Target, kinetochore protein SPC25 from Cellia: MKMSADKPDFEDNVPTEQHLKELLTTAIELDANISEIEQERNKASEQLDAVWSRIHQAIVNEAELKRKRATIQQLNNDFSIQVHRQKKEESFMDQFKALQNAMGITIVCKPELKTTEITFDDALKTKVSFVYDIKGITLGEMYPAHPNVDAIRTQLSETGDLLGFLSTLRKKLTLQNV

Starting minibinder: SLLVDAFEKAFDLRADGFTSDEALDLVVEALENDPDVTPDEVESTEAEVDVVISSFGEDVDWSKIVLGN

Computed backbone of the complex, before any changes:
């Protein structure tokens, strides 16, 4: 099986058994090196995929946080509007109570009876009630009884001049209490 | 307070037979002539009085009916 190689007089391209063995050994080493490089390339590829997965997750997380921030800002704006509205209502109620006290009247709403009662600060604690219905506001009762209550009820029904009635009644009661 | 005084004046003017418009005009004139009242206070007080005094029906002279005679 061994070929007798010619002497070195033609050795540029003539392989010997020893040269063939060296070539095969070199080929085996190169194949091992290629396999190692392929392993390193595959490992680098897996690491790159892991980095891309982290980048993708970071982008998703940033989008989530941005959405949550916008929601919190909207809730804070809604809360600020509610607080301002409540403070405005409290200030109005304080002024309204001061007005009632200065004018000598007390206004009580009874929604379950669909009535509003106004009590004057006269000696008799004169009380006037108004009844709500589908058609509007009508005079309920007056206490003490007023001799012209039916005329007052009719006039109020026809004209709706609640302020004129109450102002005139207040003036009358104020003059009588002197 | 300024608002309470303005309402009481408007109420008394209506009881004296002035119309809602006349009562408002007289209240505003009094506010404008008061040196302690700023233009912003006049405007805000006028608006609140106007809402109340103009919210009720036709201007009626109640003196005969309410007096009970």
């Amino acid at each position: 099986m061994k070929m007798s190689a010619d002497k070195p007089d033609f050795e540029d391209n003539v392989p010997t058994e020893q040269h063939l063995k060296e070539l095969l050994t070199t080929a085996i080493e190169l194949d091992a090196n290629i396999s190692e490089i392929e392993q390193e390339r595959n490992k680098a590829s897996e690491q790159l995929d892991a980095v891309w997965s982290r980048i993708h997750q970071a982008i998703v997380n940033e989008a989530e946080l941005k959405r949550k921030r916008a929601t919190i800002q909207q809730l804070n704006n809604d809360f600020s509007i509610q607080v301002h509205r409540q403070k405005k209502e409290e200030s109005f109620m304080d002024q309204f109570k001061a007005l009632q006290n200065a004018m000598g009247i007390t206004i009580v709403c009874k929604p379950e009876l669909k009535t509003t009662e106004i009590t004057f600060d006269d000696a008799l604690k004169t009380k006037v009630s108004f009844v709500y219905d589908i058609k509007g506001i009508t005079l309920g009762e007056m206490y003490p009884a007023h001799p012209n209550v039916d005329a007052i009820r009719t006039q109020l029904s026809e004209t709706g001049d609640l302020l004129g009635f109450l102002s005139t009644l207040r003036k009358k009661l104020t003059l009588q209490n002197v | 307070s300024l608002l309470v005084d303005a309402f009481e004046k408007a109420f008394d003017l209506r009881a004296d037979g002035f119309t809602s418009d006349e009562a408002l005009d007289l209240v505003v004139e009094a506010l404008e002539n008061d040196p302690d009242v700023t233009p912003d206070e006049v405007e805000s007080t006028e608006a609140e009085v106007d809402v109340v005094i103009s919210s009720f029906g036709e201007d009626v002279d109640w003196s005969k009916i309410v007096l009970g005679n």

All structures were generated by a model, and all effects on binding were predicted from them rather than measured.

For I53R+E58Y, the predicted binding verdict was unfavorable, and the starting design remained the baseline. The binder's Ile53, in helix 3, had rested against target Leu163, while Glu58 in the following loop shared a backbone hydrogen bond with target Thr159. The variant could not be placed reliably. A charge beside Leu163 may have been costly, but the two replacements were not tested separately.

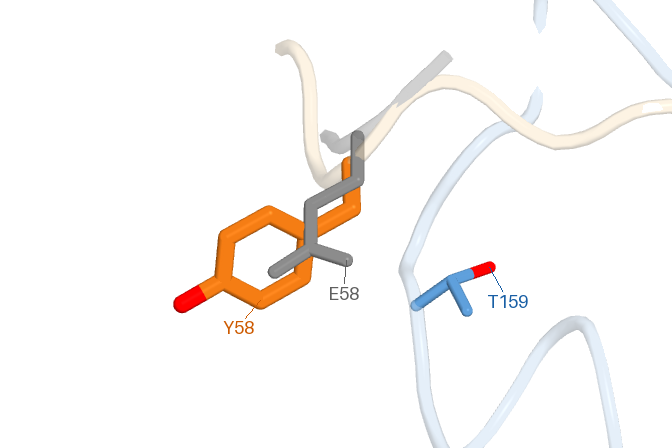
E58Y near target Thr159, with the old side chain in gray, the new one in orange and target residues in blue. The close-ups each come from a single predicted structure, whose polar contacts are dashed; the text counts only contacts that most of the models share.

Next to the baseline, the E8R+E58Q variant was predicted to bind far better, and both replacements were carried forward. In binder helix 1, Glu8 had formed a salt bridge with target Arg170. Arg8 instead hydrogen-bonded to the backbone of target Asn101 and lay against Ala102, despite the like charge of Arg170 nearby. Binder Leu3 gained target Ala98, binder Val4 traded target Leu99 for Asn101 and Ala102, and Gln58 kept the loop's backbone bond. Helix 1 may have seated better, though neither replacement could be credited alone.

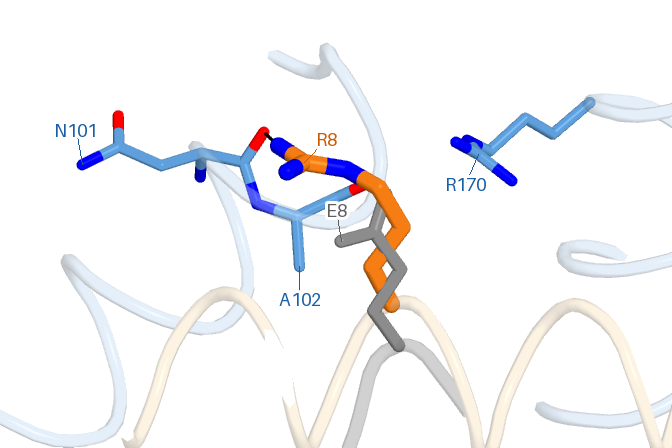
E8R with target Asn101, Ala102 and Arg170.

Relative to the baseline, F11W weakened the modelled association. Phe11, in binder helix 1, had occupied a hydrophobic patch formed by target Leu99, Ala102, Met103 and Leu163. Tryptophan kept the last two and reached toward Leu166, Ser167 and Arg170, while binder Leu3 and Val4 lost their recently gained contacts. The larger ring probably disturbed the seating of the helix's first turn.

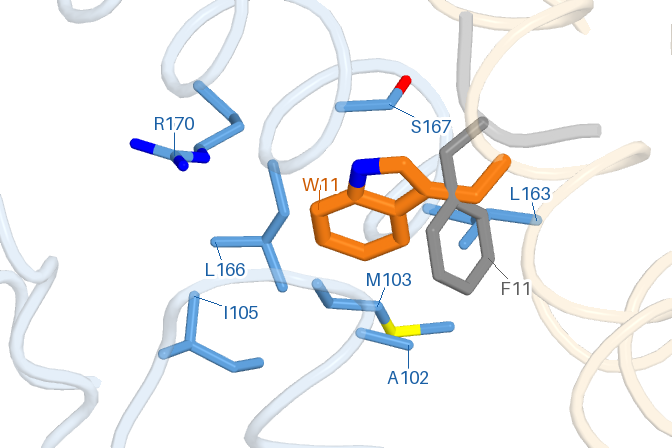
F11W among target residues including Ala102, Met103, Leu163 and Arg170.

The F11Y variant's affinity was estimated to be far lower than that of the baseline. Tyrosine touched the same target residues as tryptophan, with the same losses at binder Leu3 and Val4. A new hydrogen bond to the backbone of target Met103 did not compensate. The cost of burying a hydroxyl in a largely nonpolar site could explain why tyrosine fared so poorly.

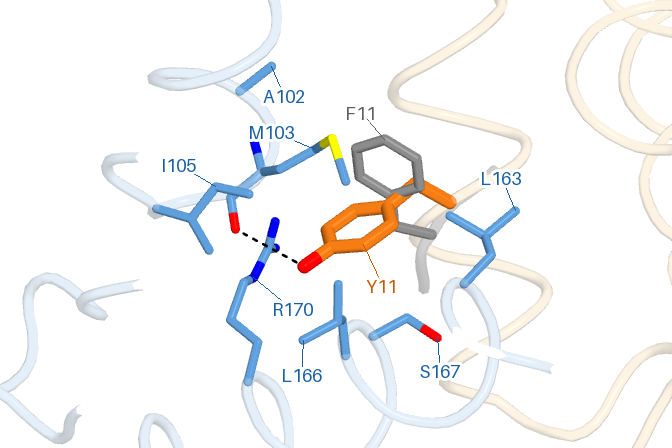
F11Y among target residues including Met103, Leu163, Leu166 and Ser167.

Once F11S+V52D+F56Q+V66Q was in the sequence, expected affinity was far lower, and no dependable binding pose emerged. Besides removing the binder's Phe11 ring, the variant put a charge at helix 3 position 52, on the fringe of target Leu99 and Leu163. It also removed the loop's Phe56, which had covered target Leu162 and Leu163, and helix 4's Val66, which had nestled among target Ile152, Phe165, Thr168 and Leu169. Losing so much hydrophobic surface at once was the likely cause.

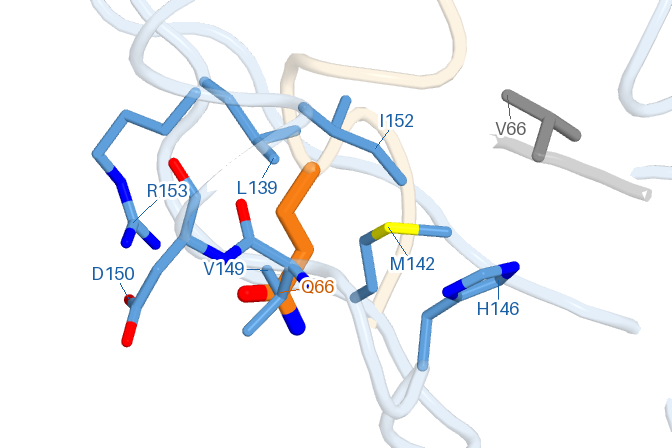
V66Q overlaid on the baseline pose, with target residues including His146, Val149 and Ile152.

The computed verdict on Q58E+I65Y was unfavorable. Ile65, in binder helix 4, had contacted target Ala151, Ile152 and Gln155. Tyrosine kept the backbone bond to target Asn148 and added a hydrogen bond to Gln155, but both it and binder Val66 lost touch with Ile152. In the binder loop, Glu58 no longer bonded to target Thr159. Looser packing around Ile152 was a plausible cause, although the loop may have contributed.

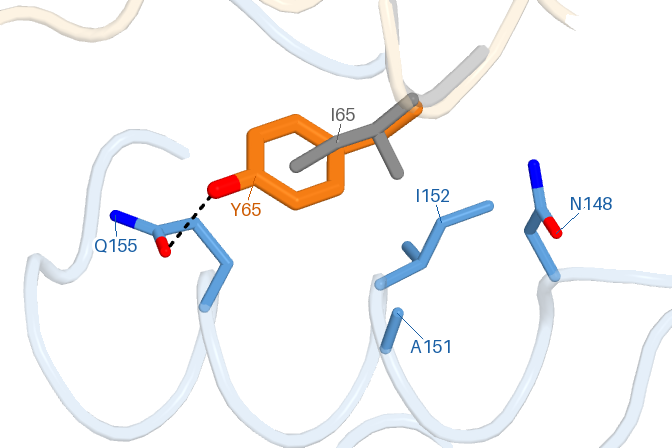
I65Y with target Asn148, Ala151, Ile152 and Gln155.

Compared with the baseline, the W62F variant was modelled as binding far worse. Trp62, in binder helix 4, had been surrounded by target Ile152, Gln155, Leu156, Asp161, Gly164, Phe165 and Thr168, with hydrogen bonds to the side chain and backbone of Asp161. Phenylalanine retained most of these neighbors, but it fell short of Ile152 and had no ring NH to donate. This single replacement suggested that the site depended on the indole's reach, its hydrogen bonding, or both.

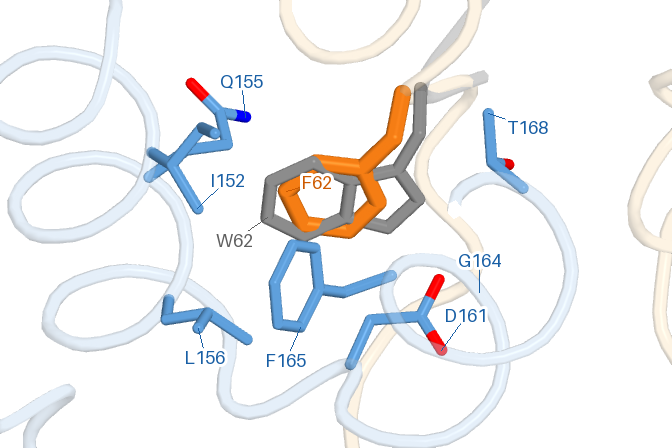
W62F among target residues including Ile152, Asp161 and Phe165.

F7L+R8I+V52S+W62V greatly weakened the predicted association, leaving no trustworthy pose. In the baseline, binder Phe7 had touched target Ala98, Arg8 had bonded to target Asn101, and Val52 had grazed target Leu99 and Leu163. Valine at binder position 62 could supply neither the bulk nor the hydrogen bonds of tryptophan. Given the W62F result, that loss may have sufficed, but the other replacements could have added to it.

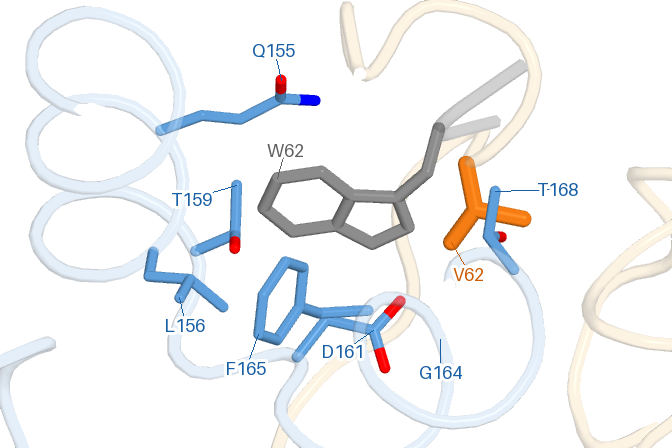
W62V with target residues including Gln155, Leu156, Asp161 and Phe165.

The affinity of R8M+D12Q+R14Y+D59K was estimated to be far below the baseline's. The variant removed three charged side chains from binder helix 1: Arg8, which had bonded to target Asn101, and Asp12 and Arg14, which had formed salt bridges with target Arg170 and Asp161 respectively. Lysine at loop position 59 might have relieved repulsion between binder Asp59 and target Asp161, but the complex was too uncertain to show it. The lost polar pairings probably outweighed any such benefit.

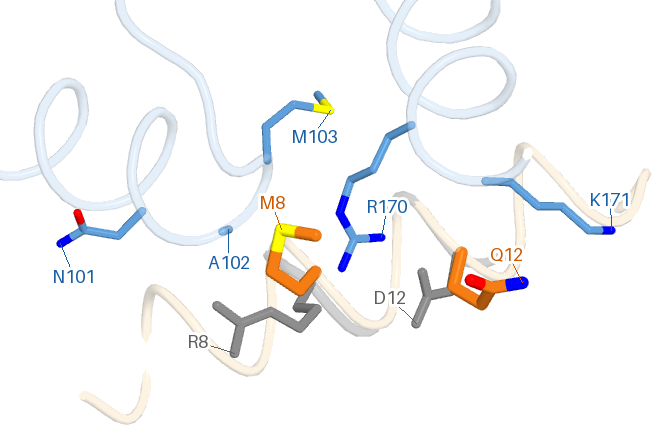
D12Q and R8M overlaid on the baseline pose, with target residues including Asn101, Ala102 and Arg170.

With V60F in the sequence, predicted affinity was higher, and this variant became the baseline. Val60, in the binder loop before helix 4, had lain against target Gln155, Thr159 and Asp161. Phenylalanine kept the first two contacts and the backbone hydrogen bond to Asp161, but no longer packed against that residue. The ring may have covered Gln155 and Thr159 more fully, though no new contact accounted for the gain.

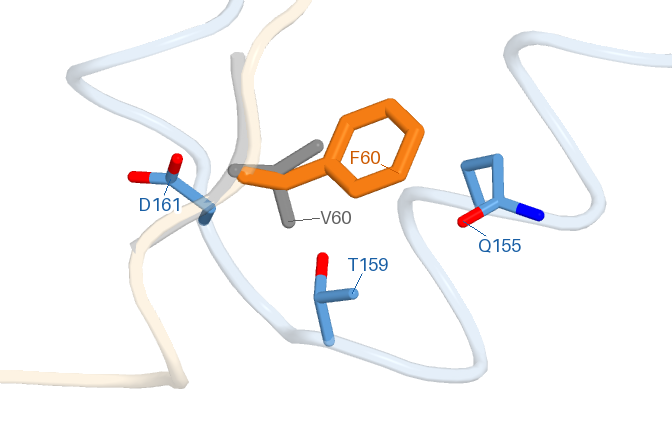
V60F with target Gln155, Thr159 and Asp161.

For V4T+I53L+Q58E+S63R, the modelled binding verdict was favorable, and all four replacements entered the baseline. Binder Thr4 stayed on target Asn101 and Ala102 but left Ala98. In binder helix 3, Leu53 kept the contact with target Leu163, and Val52 now joined it. Glu58 preserved the backbone bond to target Thr159, while Arg63, like the serine before it, only brushed target Thr168. Closer packing around Leu163 was one possible explanation, but no single replacement was isolated.

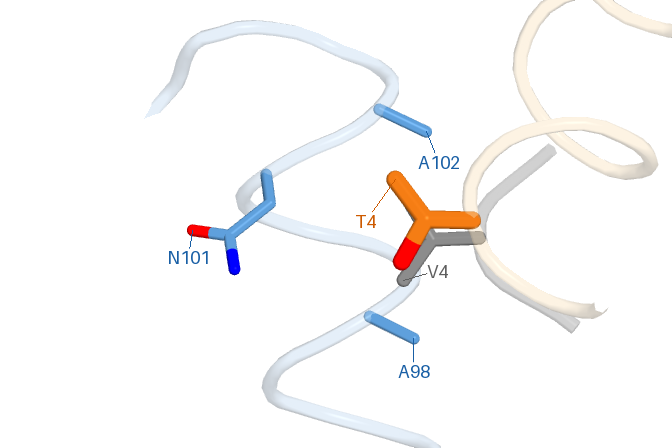
V4T with target Ala98, Asn101 and Ala102.

Next to this baseline, the F7V+V66H variant was predicted to bind far worse. Histidine at binder position 66 lost all of valine's packing against target Ile152, Phe165, Thr168 and Leu169, and its backbone bond moved from target His146 to Asn148. In helix 1, the smaller Val7 touched target Ala98 and Ala102 but missed Leu99, which Phe7 had reached. A larger, polar ring appeared ill suited to the valine's niche, although the change in helix 1 may also have mattered.

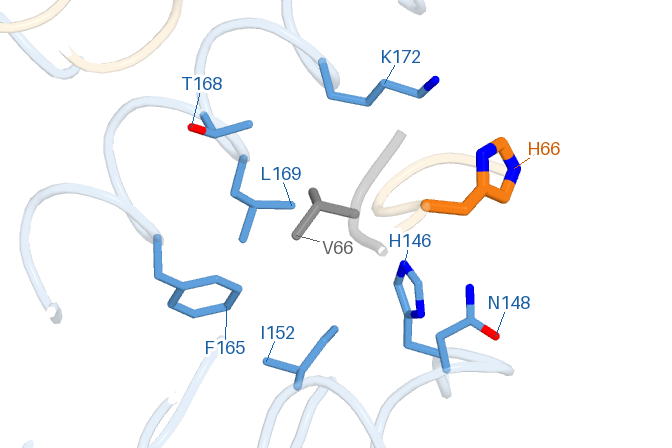
V66H with target residues including His146, Asn148, Ile152 and Phe165.

Relative to the baseline, D12E+I65N sharply weakened the computed association. Binder Glu12 kept the negative charge of aspartate but lost the salt bridge to target Arg170, hinting that side-chain length mattered. Asn65 lost isoleucine's packing against target Ala151 and Ile152, along with the backbone bond to Asn148. Neither new residue held a lasting contact, and binder Val52 and Leu53 also came off target Leu163, so the disturbance extended beyond the replaced sites.

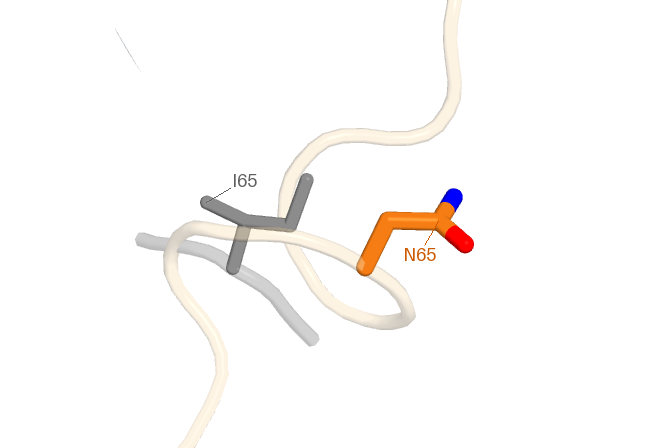
I65N, with the baseline binder overlaid on the variant's pose.

The T4Q+D16Q variant's affinity was estimated to be close to that of the baseline, which was retained. In binder helix 1, Gln4 added target Ala98 to the existing contacts with Asn101 and Ala102, while Gln16 gave up aspartate's salt bridge to target Lys171. Either both positions were tolerant, or a gain at one offset a loss at the other.

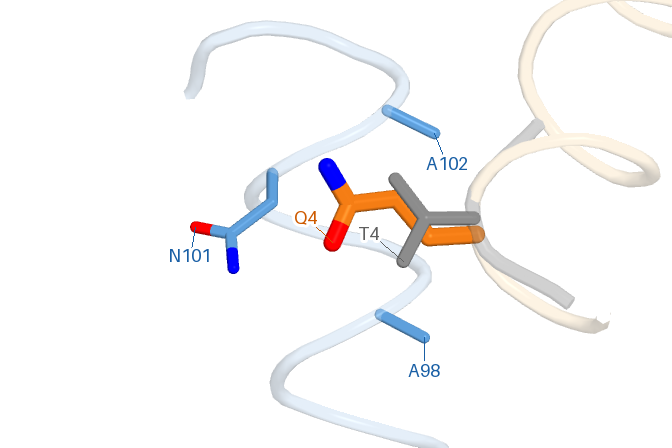
T4Q with target Ala98, Asn101 and Ala102.

Once F7A+R8E+R63S+I65Y was introduced, expected affinity fell steeply, and the binder could not be positioned with confidence. Alanine removed the Phe7 ring that had covered target Ala98 and Leu99, and glutamate replaced the arginine bonded to target Asn101. Binder Arg63 had little contact to lose, whereas Tyr65 had already appeared in an unfavorable variant. Poorer packing at both ends of the interface was a reasonable but unconfirmed explanation.

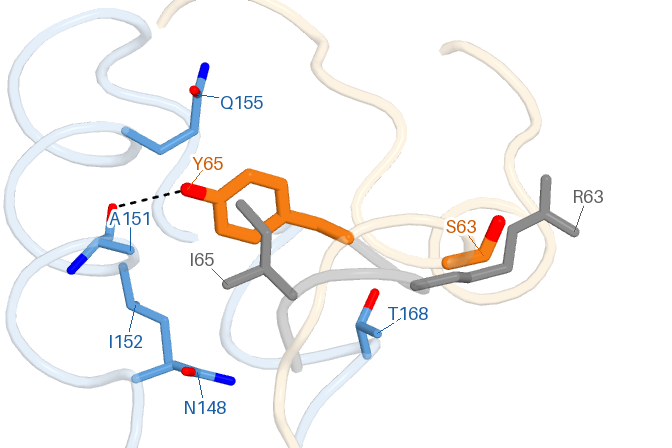
I65Y and R63S with target Asn148, Ala151, Ile152, Gln155 and Thr168.

The predicted verdict on R8E+F60V was neutral, and the baseline stood. Binder Glu8 kept contact with target Ala102 but lost the bond to Asn101, without regaining its original salt bridge to Arg170. Val60 again packed against target Asp161. Both replacements undid changes from favorable variants, and the contacts did not explain why this cost nothing apparent. The value of Arg8 and Phe60 may have depended on the surrounding sequence.

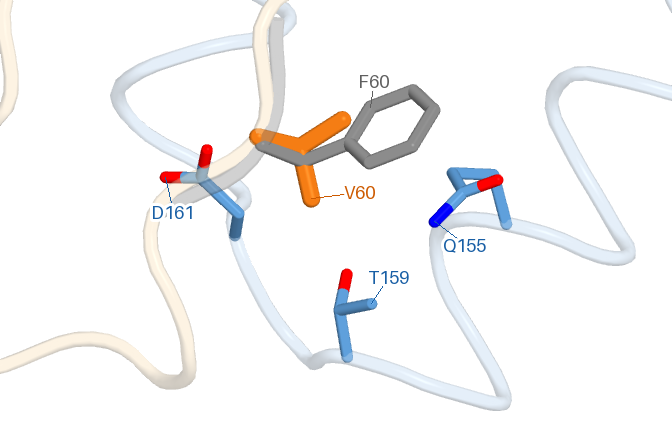
F60V with target Gln155, Thr159 and Asp161.

Beside the baseline, the L3R+K64R variant was modelled as binding about equally well, and it was not carried forward. Arg3, at the start of binder helix 1, kept leucine's contacts with target Gln95 and Ala98 and also reached Asp94, hydrogen-bonding to its backbone. In helix 4, Arg64 only skimmed target Asn148, as lysine had. Extra contact at the edge of the interface seemed to add little.

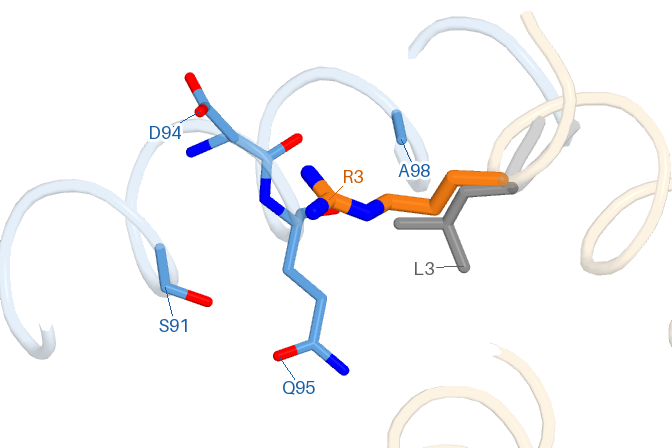
L3R with target Ser91, Asp94, Gln95 and Ala98.

The best design overall carried V4T+E8R+I53L+V60F+S63R, with position 58 back at its original glutamate, and was predicted to bind far better than the start through a confidently modelled interface.

Final sequence: SLLTDAFRKAFDLRADGFTSDEALDLVVEALENDPDVTPDEVESTEAEVDVVLSSFGEDFDWRKIVLGN

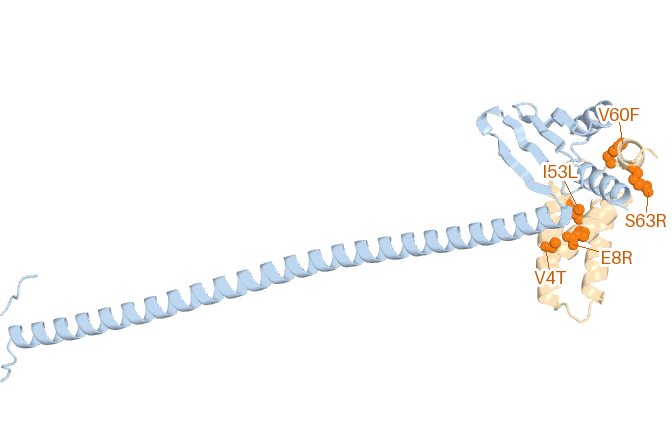
The final complex, with the target in pale blue, the binder in pale orange and side chains that differ from the start as orange spheres.

The predictions favored a binder that gripped two largely hydrophobic regions of SPC25. The clearest requirements were binder Trp62, reaching target Ile152 and hydrogen-bonding to Asp161, and binder Phe11, seated against target Ala102, Met103 and Leu163. Combined replacements gave less direct support for branched aliphatic residues at binder positions 65 and 66 around target Ile152, a phenylalanine at 7 over target Ala98 and Leu99, and nonpolar residues at 52, 53 and 56 around target Leu163. They also argued for keeping the salt bridges from binder Asp12 and Arg14 to target Arg170 and Asp161.

Binder Arg8 and Phe60 belonged to favorable variants but were dispensable as a pair, while positions 3, 4, 16 and 64 appeared tolerant. The changes to avoid, according to the predictions, were shrinking Trp62, enlarging Phe11 or adding a hydroxyl to it, and putting polar or charged side chains into the hydrophobic contacts around target Ile152 and Leu163.